Target, a cytoplasmic protein from Paraburkholderia lacunae: MIEDRDLALEVSNRMLKINASIDDSIIFVQQHCSVEEIERFKMAMGEVMYKVFEEALIPIYKKHPDLVPKGQRVSGIND

Starting binder, a nanobody (VHH): QVQLVESGGGSAQPGGSLRLSCAVSGSISNLVRLGWFRQAPGKQRELVARIFTGSGSINYADSVKGRFTISRDNGWNTVYLQSNSLKPEDSAVYYCNVAQLSETGFLFDLYWGQGTQVTVSS

Modelled complex:
């Protein structure tokens, strides 16, 4: 996908910040909303975060495996 | 940690059917997407079908639409692939895969089974 490692690193960091911001919104909902609202929102936003992971992060990690965050399990995409 | 065990593979004639199963065990909270992938010799691993736990949204590869059906039990402990109207081109190792939201809340871990062989005679 992105050939240059330094650019790929920057793009991956931007995508991770997007997902972290979505997670912050889940935390806000957890603090203010009903159990049913929390469950529905977390499930919906989990799917959104997965699409960012699948469409942007996985292609970067396939090209640059050293960019995978420490401890994250993404094997099987490049093996 | 999540463990995946596929079963139901084997040999079929063209036009036949196989039902694949994937037993999902271990720490199964926060599973977001479950799916079936396949890999034929000399080819890249490709998506066959996937299902999202939240919306229930399902996607199929164009090559299997109308012939294959993904399903699951109520607890997401088993995912199925009903594979009908089989063709020699469907011969591959079929893998179950899950994506789990990590403990940090925004990273994903991918887990794969060991695979089950499907062979459709030519």
């Amino acid at each position: 996908m992105i050939e240059d490692r330094d650019l790929a690193l920057e793009v991956s960091n931007r995508m991770l910040k997007i997902n972290a911001s979505i997670d912050d919104s889940i935390i806000f909902v957890q603090q203010h909303c009903s159990v049913e609202e929390i469950e529905r929102f977390k499930m919906a936003m989990g799917e959104v975060m997965y699409k960012v992971f699948e469409e942007a992060l996985i292609p970067i990690y396939k090209k640059h495996p050293d960019l995978v965050p420490k401890g994250q399990r993404v094997s099987g995409i490049n093996d | 940690q999540v463990q995946l065990v596929e079963s139901g593979g084997g040999s079929a004639q063209p036009g036949g059917s196989l039902r694949l199963s994937c037993a999902v065990s271990g720490s199964i909270s926060n599973l977001v997407r479950l799916g079936w992938f396949r890999q034929a010799p000399g080819k890249q691993r490709e998506l066959v079908a996937r299902i999202f736990t939240g919306s229930g949204s399902i996607n199929y590869a164009d090559s299997v639409k109308g012939r294959f059906t993904i399903s699951r039990d109520n607890g997401w402990n088993t995912v199925y692939l009903q594979s009908n109207s089989l063709k020699p081109e469907d011969s591959a190792v079929y893998y179950c895969n899950v994506a789990q939201l990590s403990e940090t809340g925004f990273l994903f871990d991918l887990y794969w089974g060991q695979g089950t062989q499907v062979t459709v005679s030519s």

The site combines a helical face of the target, including N19, A20 and the stretch from E47 to E54, with a loop running on from P69. The binder's CDR1 meets target Y50, its CDR2 lies near the charged E47, K51 and E54, and its CDR3 spans both the helices and the loop. Residues are numbered sequentially along each chain, not by an antibody scheme.

All structures and binding outcomes here come from computation, and none has been measured. Each trial alters the working design, the best one so far, and is compared with it. Substitutions are always in the binder, and they carry forward only where stated.

## Trial 1: position 108

Problem: If we introduce F108->Y in CDR3, should we expect the binder to improve?

Solution: No, expect no meaningful change. Both rings rest against target M49, Y50 and F53. Tyrosine gains a hydrogen bond to the backbone of Y50 but loses the backbone hydrogen bond to target Q72, apparently an even trade.

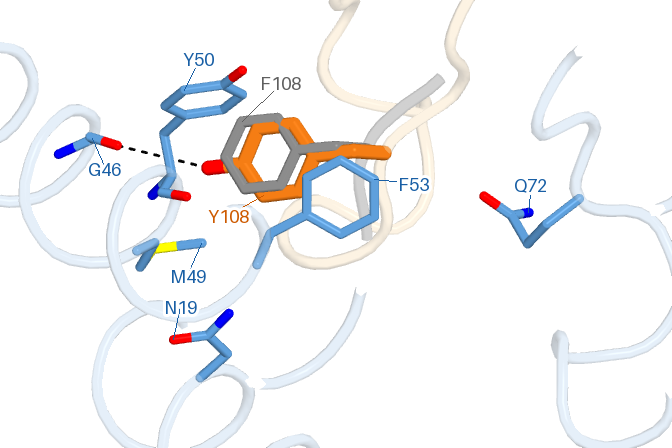
F108->Y near target M49, Y50, F53 and Q72, with the old side chain gray, the new one orange and target residues blue. Throughout, dashed lines are the polar contacts of just the one model drawn; a bond that most other predictions lack is treated as absent in the text.

## Trial 2: position 30

Problem: Should the CDR1 variant N30->T be considered a downgrade from the working design?

Solution: Yes, a predicted downgrade. N30 only grazes target K42, and the threonine variant cannot be placed reliably on the target. So faint a contact does not explain the decline.

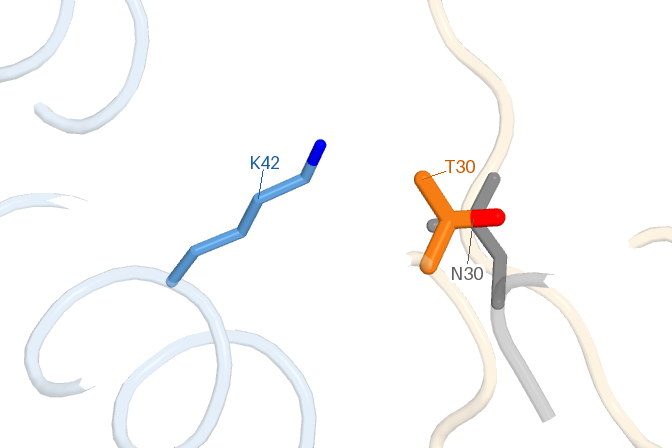
N30->T beside target K42.

## Trial 3: positions 108 and 110

Problem: Are F108->W and L110->R, together in CDR3, predicted to strengthen or weaken binding?

Solution: They are predicted to weaken it greatly. F108 sits against target M49, Y50 and F53, and L110 against F53, V74 and I77, while the variant has no dependable binding position. Extra bulk or a positive charge could disturb this largely nonpolar patch, but the trial cannot separate the two.

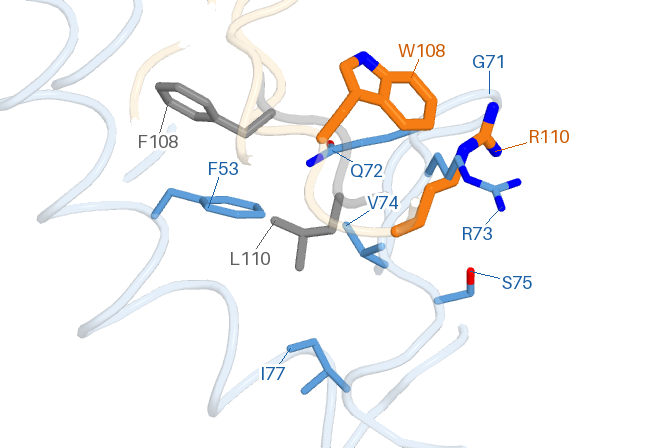
F108->W and L110->R laid onto the earlier design's pose, near target F53, R73, V74 and I77.

## Trial 4: position 109

Problem: Does D109->W in CDR3 weaken the predicted interaction?

Solution: Yes, it weakens it. D109 lies along target R73 and hydrogen-bonds to its backbone. With tryptophan, the binder's placement becomes uncertain. A small, negative side chain plausibly suits this arginine's surroundings better than a large ring.

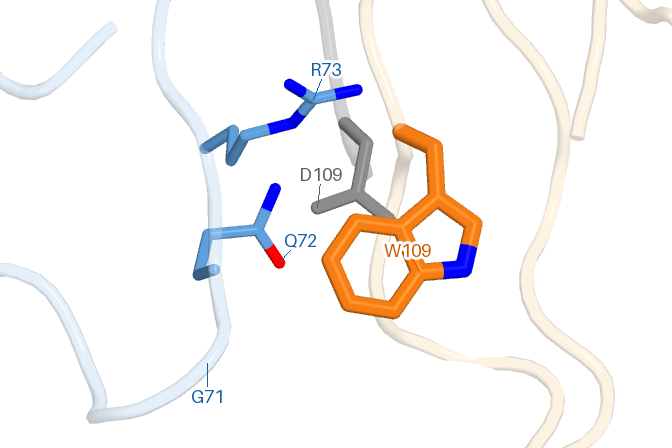
D109->W near target Q72 and R73.

## Trial 5: position 101

Problem: If we make L101->Q in CDR3, should we expect an improvement?

Solution: Yes, improvement is expected. Leucine leans on target M49, whereas glutamine only brushes G46 and M49. Elsewhere, binder L110 gains a backbone-to-backbone hydrogen bond with target S75. The benefit may therefore come from how CDR3 settles. Q101 joins the working design.

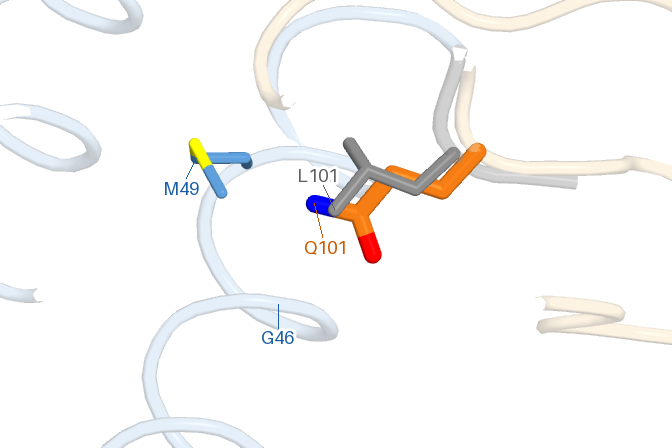
L101->Q near target G46 and M49.

## Trial 6: position 106

Problem: Would F106->Y in CDR3 count as a downgrade?

Solution: No, it is predicted to be essentially a lateral move. Either ring covers target N19, A20 and D23, and the added hydroxyl finds no hydrogen-bond partner on the target.

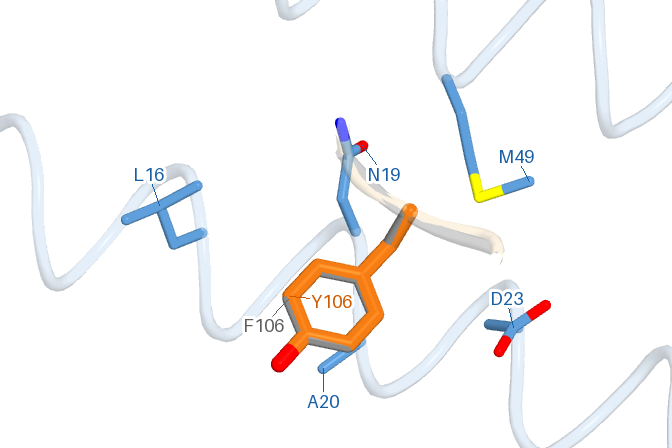
F106->Y beside target N19, A20 and D23.

## Trial 7: position 109

Problem: Is D109->Y predicted to strengthen or weaken binding?

Solution: It is predicted to weaken it sharply. Aspartate touches target R73 and hydrogen-bonds to its backbone, but the tyrosine variant yields no trustworthy arrangement. As with tryptophan, the likely cost is trading a compact acidic group for a bulky aromatic one.

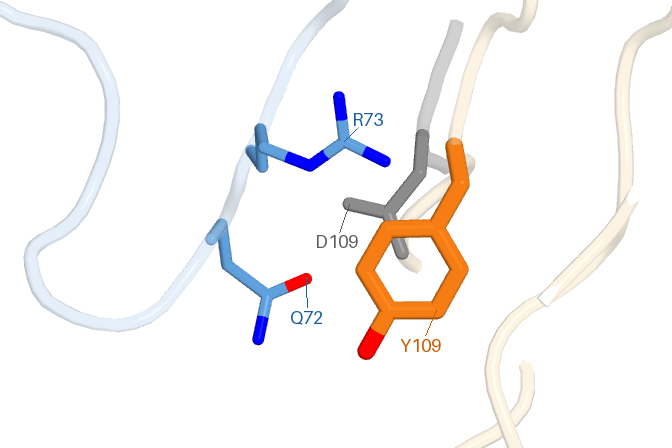
D109->Y near target Q72 and R73.

## Trial 8: positions 55 and 104

Problem: Do S55->K in CDR2 and T104->Y in CDR3 together weaken the modelled interaction?

Solution: Yes, they weaken it. S55 hydrogen-bonds to target E47 through both side chain and backbone. Lysine forms no salt bridge in their place and lies against target M43 instead, while binder F52 also loses touch with E47. Position 104 skims target D23 before and after. The lost hold on E47 is the likelier cause, though neither substitution is isolated.

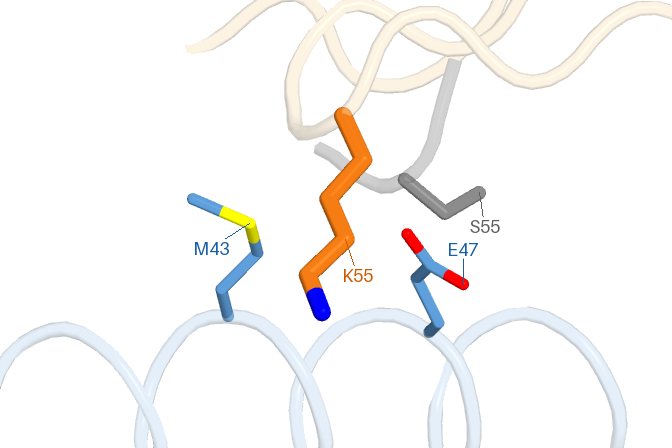
S55->K near target M43 and E47.

## Trial 9: position 111

Problem: If we introduce Y111->F in CDR3, should we expect the binder to improve?

Solution: No, expect about the same binding. Both rings lie against target R73, which suggests that the hydroxyl contributes little.

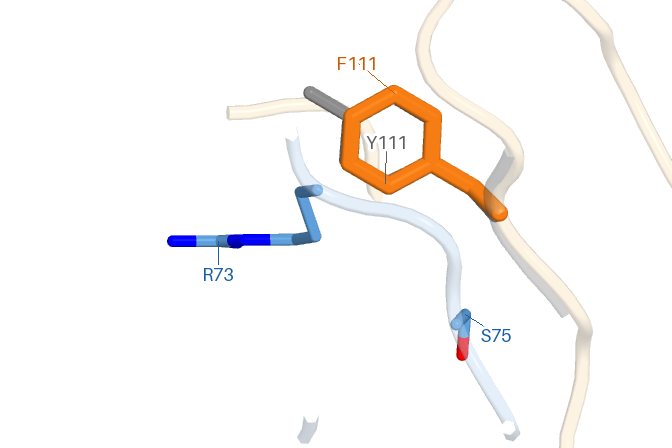
Y111->F near target R73 and S75.

## Trial 10: position 105

Problem: Should G105->K in CDR3 be considered a downgrade?

Solution: Yes, a large predicted downgrade. Glycine makes glancing contact with target D23 and M49, and the lysine variant cannot be positioned with confidence. Although D23 offers an opposite charge, there may be no room for a long side chain, or the loop may need glycine's flexibility.

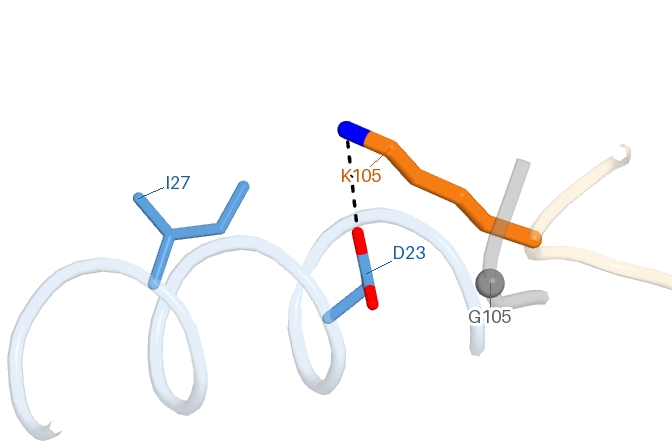
G105->K near target D23 and I27.

## Trial 11: position 108

Problem: With Q101 now present, is F108->Y predicted to strengthen or weaken binding?

Solution: It is predicted to weaken it. Tyrosine keeps the contacts with target M49, Y50 and F53 and the backbone hydrogen bond to Q72, and it adds a bond to the backbone of Y50. These contacts do not account for the decline. In neither background does the extra hydrogen bond bring a gain.

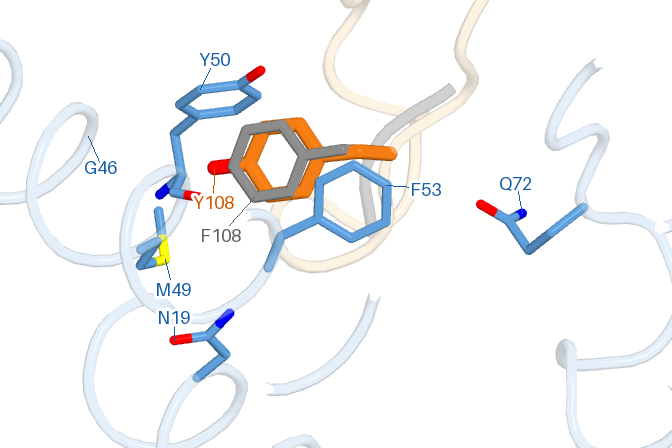
F108->Y among target M49, Y50, F53 and Q72.

## Trial 12: position 110

Problem: Does L110->E weaken the predicted interaction?

Solution: Yes, it does. Here leucine nestles against target F53, I58 and V74, with backbone hydrogen bonds to R73 and S75. Glutamate bonds to target Y50 and keeps a backbone bond to S75, but gives up the rest. Binder D109 also stops resting against target R73, and framework W112 loses its bond to the S75 backbone. In this arrangement, the new polar contact seems poor compensation for leucine's nonpolar ones.

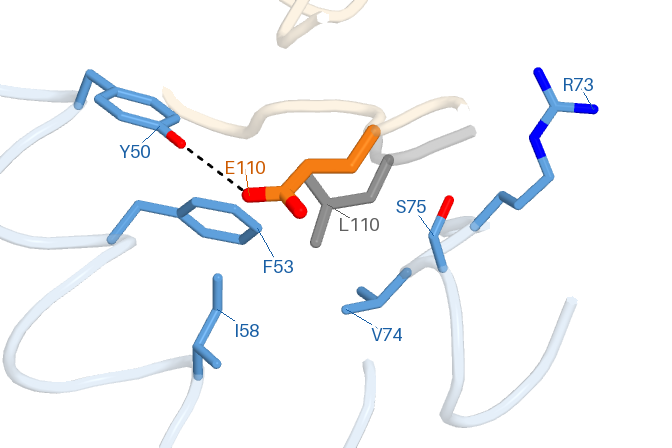
L110->E near target Y50, F53, I58, V74 and S75.

## Trial 13: positions 57 and 106

Problem: If we combine S57->E in CDR2 with F106->Y, should we expect an improvement?

Solution: Yes, improvement is expected. S57 has no lasting target contact, whereas glutamate forms a salt bridge with target K51, despite lying near the like-charged E47. Binder R50 no longer sits close to the repelling K51, and binder F52 now touches that lysine. Binder V32 and G54 gain contacts with target E47, though L110 loses its backbone bond to target S75.

Position 106 still covers target N19, A20 and D23. Since F106->Y alone is neutral on this same design, E57 probably supplies the gain. Both substitutions carry forward.

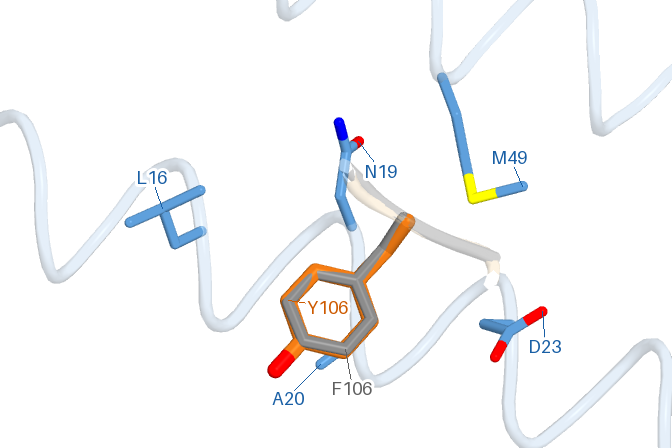
F106->Y against target N19, A20 and D23.

## Trial 14: position 108

Problem: Is F108->W on its own a downgrade from the working design?

Solution: Yes, the predicted downgrade is severe. Tryptophan still meets target M49, Y50 and F53, but the backbone bond to Q72 disappears. Binder D109 lets go of target R73, and Y106 shifts from target A20 toward M49. New salt bridges, from binder R33 and R50 to target E54 and E55 respectively, do not rescue it. The larger ring probably displaces CDR3.

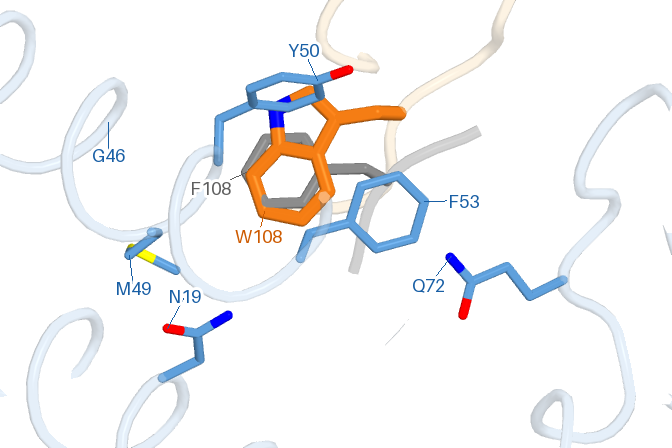
F108->W among target M49, Y50, F53 and Q72.

## Trial 15: position 106

Problem: Is Y106->W predicted to strengthen or weaken binding?

Solution: It is predicted to weaken it greatly. Tryptophan touches the same target N19, A20 and D23. The two salt bridges seen in trial 14 appear again, binder L110 gains target I58, and binder W112 leaves target G76. The contacts hardly explain so large a drop, though the double ring may fit less well than a single one.

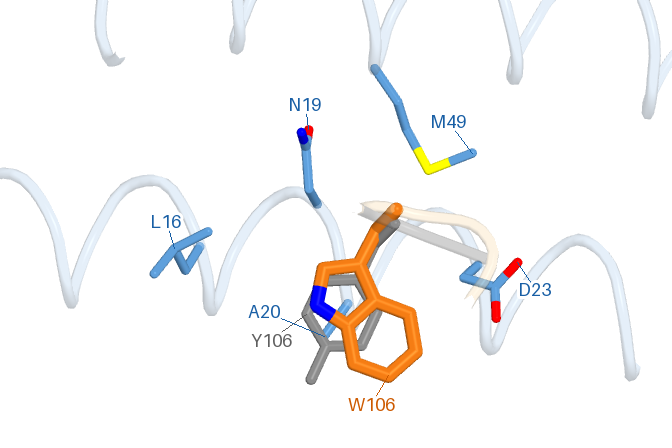
Y106->W against target N19, A20 and D23.

## Trial 16: position 99

Problem: Does A99->I in CDR3 weaken the modelled interaction?

Solution: No, the interaction is predicted to tighten. Both residues touch target Y50, but isoleucine offers the ring more nonpolar surface. CDR1 rearranges its contacts too: binder S29 and N30 gain hydrogen bonds to target K42, while R33 releases target Y50 and V32 leaves target E47. Fuller cover of Y50 and the new hold on K42 may both help. I99 is kept.

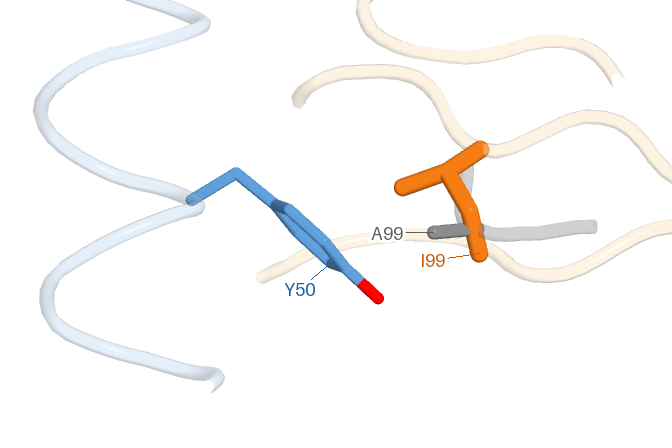
A99->I beside target Y50.

## Trial 17: position 110

Problem: If we introduce L110->E now, with E57, Y106 and I99 in place, should we expect an improvement?

Solution: Yes, improvement is expected. Leucine by now only brushes target R73, S75 and D79, and glutamate replaces that with a hydrogen bond to S75. Binder R33 gains a salt bridge with target E54, while Q101 loses contact with target M49. The reversal from trial 12 probably arises because leucine no longer has snug nonpolar contacts to lose. E110 enters the working design.

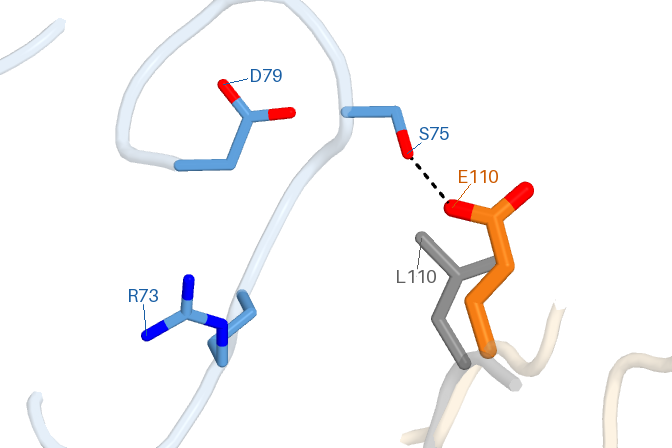
L110->E near target R73, S75 and D79.

## Trial 18: position 110

Problem: Should E110->S be considered a downgrade?

Solution: Yes, a predicted downgrade. Glutamate's hydrogen bond to target S75 gives way to a faint touch. Serine is polar too, but seems too short to make the bond.

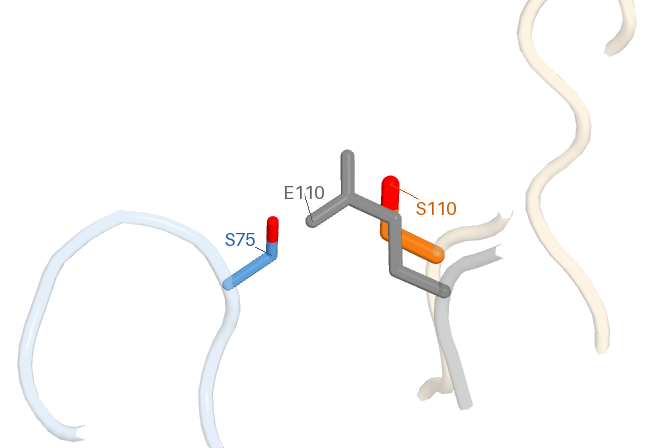
E110->S beside target S75.

## What the target wants

The best design carries S57->E, A99->I, L101->Q, F106->Y and L110->E. It is predicted to bind far better than the starting binder, and its interface is modelled with confidence.

Its sequence: QVQLVESGGGSAQPGGSLRLSCAVSGSISNLVRLGWFRQAPGKQRELVARIFTGSGEINYADSVKGRFTISRDNGWNTVYLQSNSLKPEDSAVYYCNVIQQSETGYLFDEYWGQGTQVTVSS

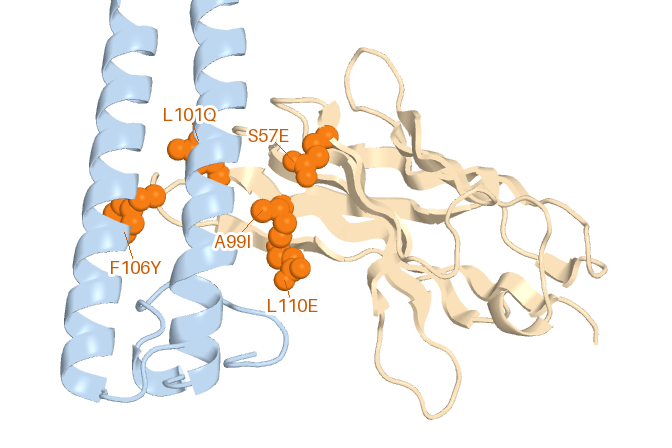
The whole final complex, with the target pale blue, the binder pale orange and side chains that differ from the start as orange spheres.

The predictions favor a nonpolar center around target Y50, supplied by binder V32, F52, I99 and F108. Position 108, which also meets target M49 and F53, does best as phenylalanine. A single aromatic ring at 106, phenylalanine or tyrosine, suits the helix bearing target N19 and A20, while binder L107 rests on target P69 and Q72.

Around that center, they favor matched polar partners. Binder E57 pairs with target K51, and binder R33 and R50 with target E54. Binder G54 and S55 hydrogen-bond to target E47, S29 and N30 to target K42, and Q101 to target D23. At 110, glutamate reaching target S75 is preferred, but only in the setting where leucine has lost its nonpolar partners.

The predictions argue against tryptophan at 106 or 108, aromatic rings in place of D109, lysine in place of G105, threonine at 30 and serine at 110. Lysine at 55 is suspect too, though it is seen only alongside another substitution. Added hydrogen bonds or salt bridges do not by themselves ensure better predicted binding, so each is best weighed against the contacts it displaces.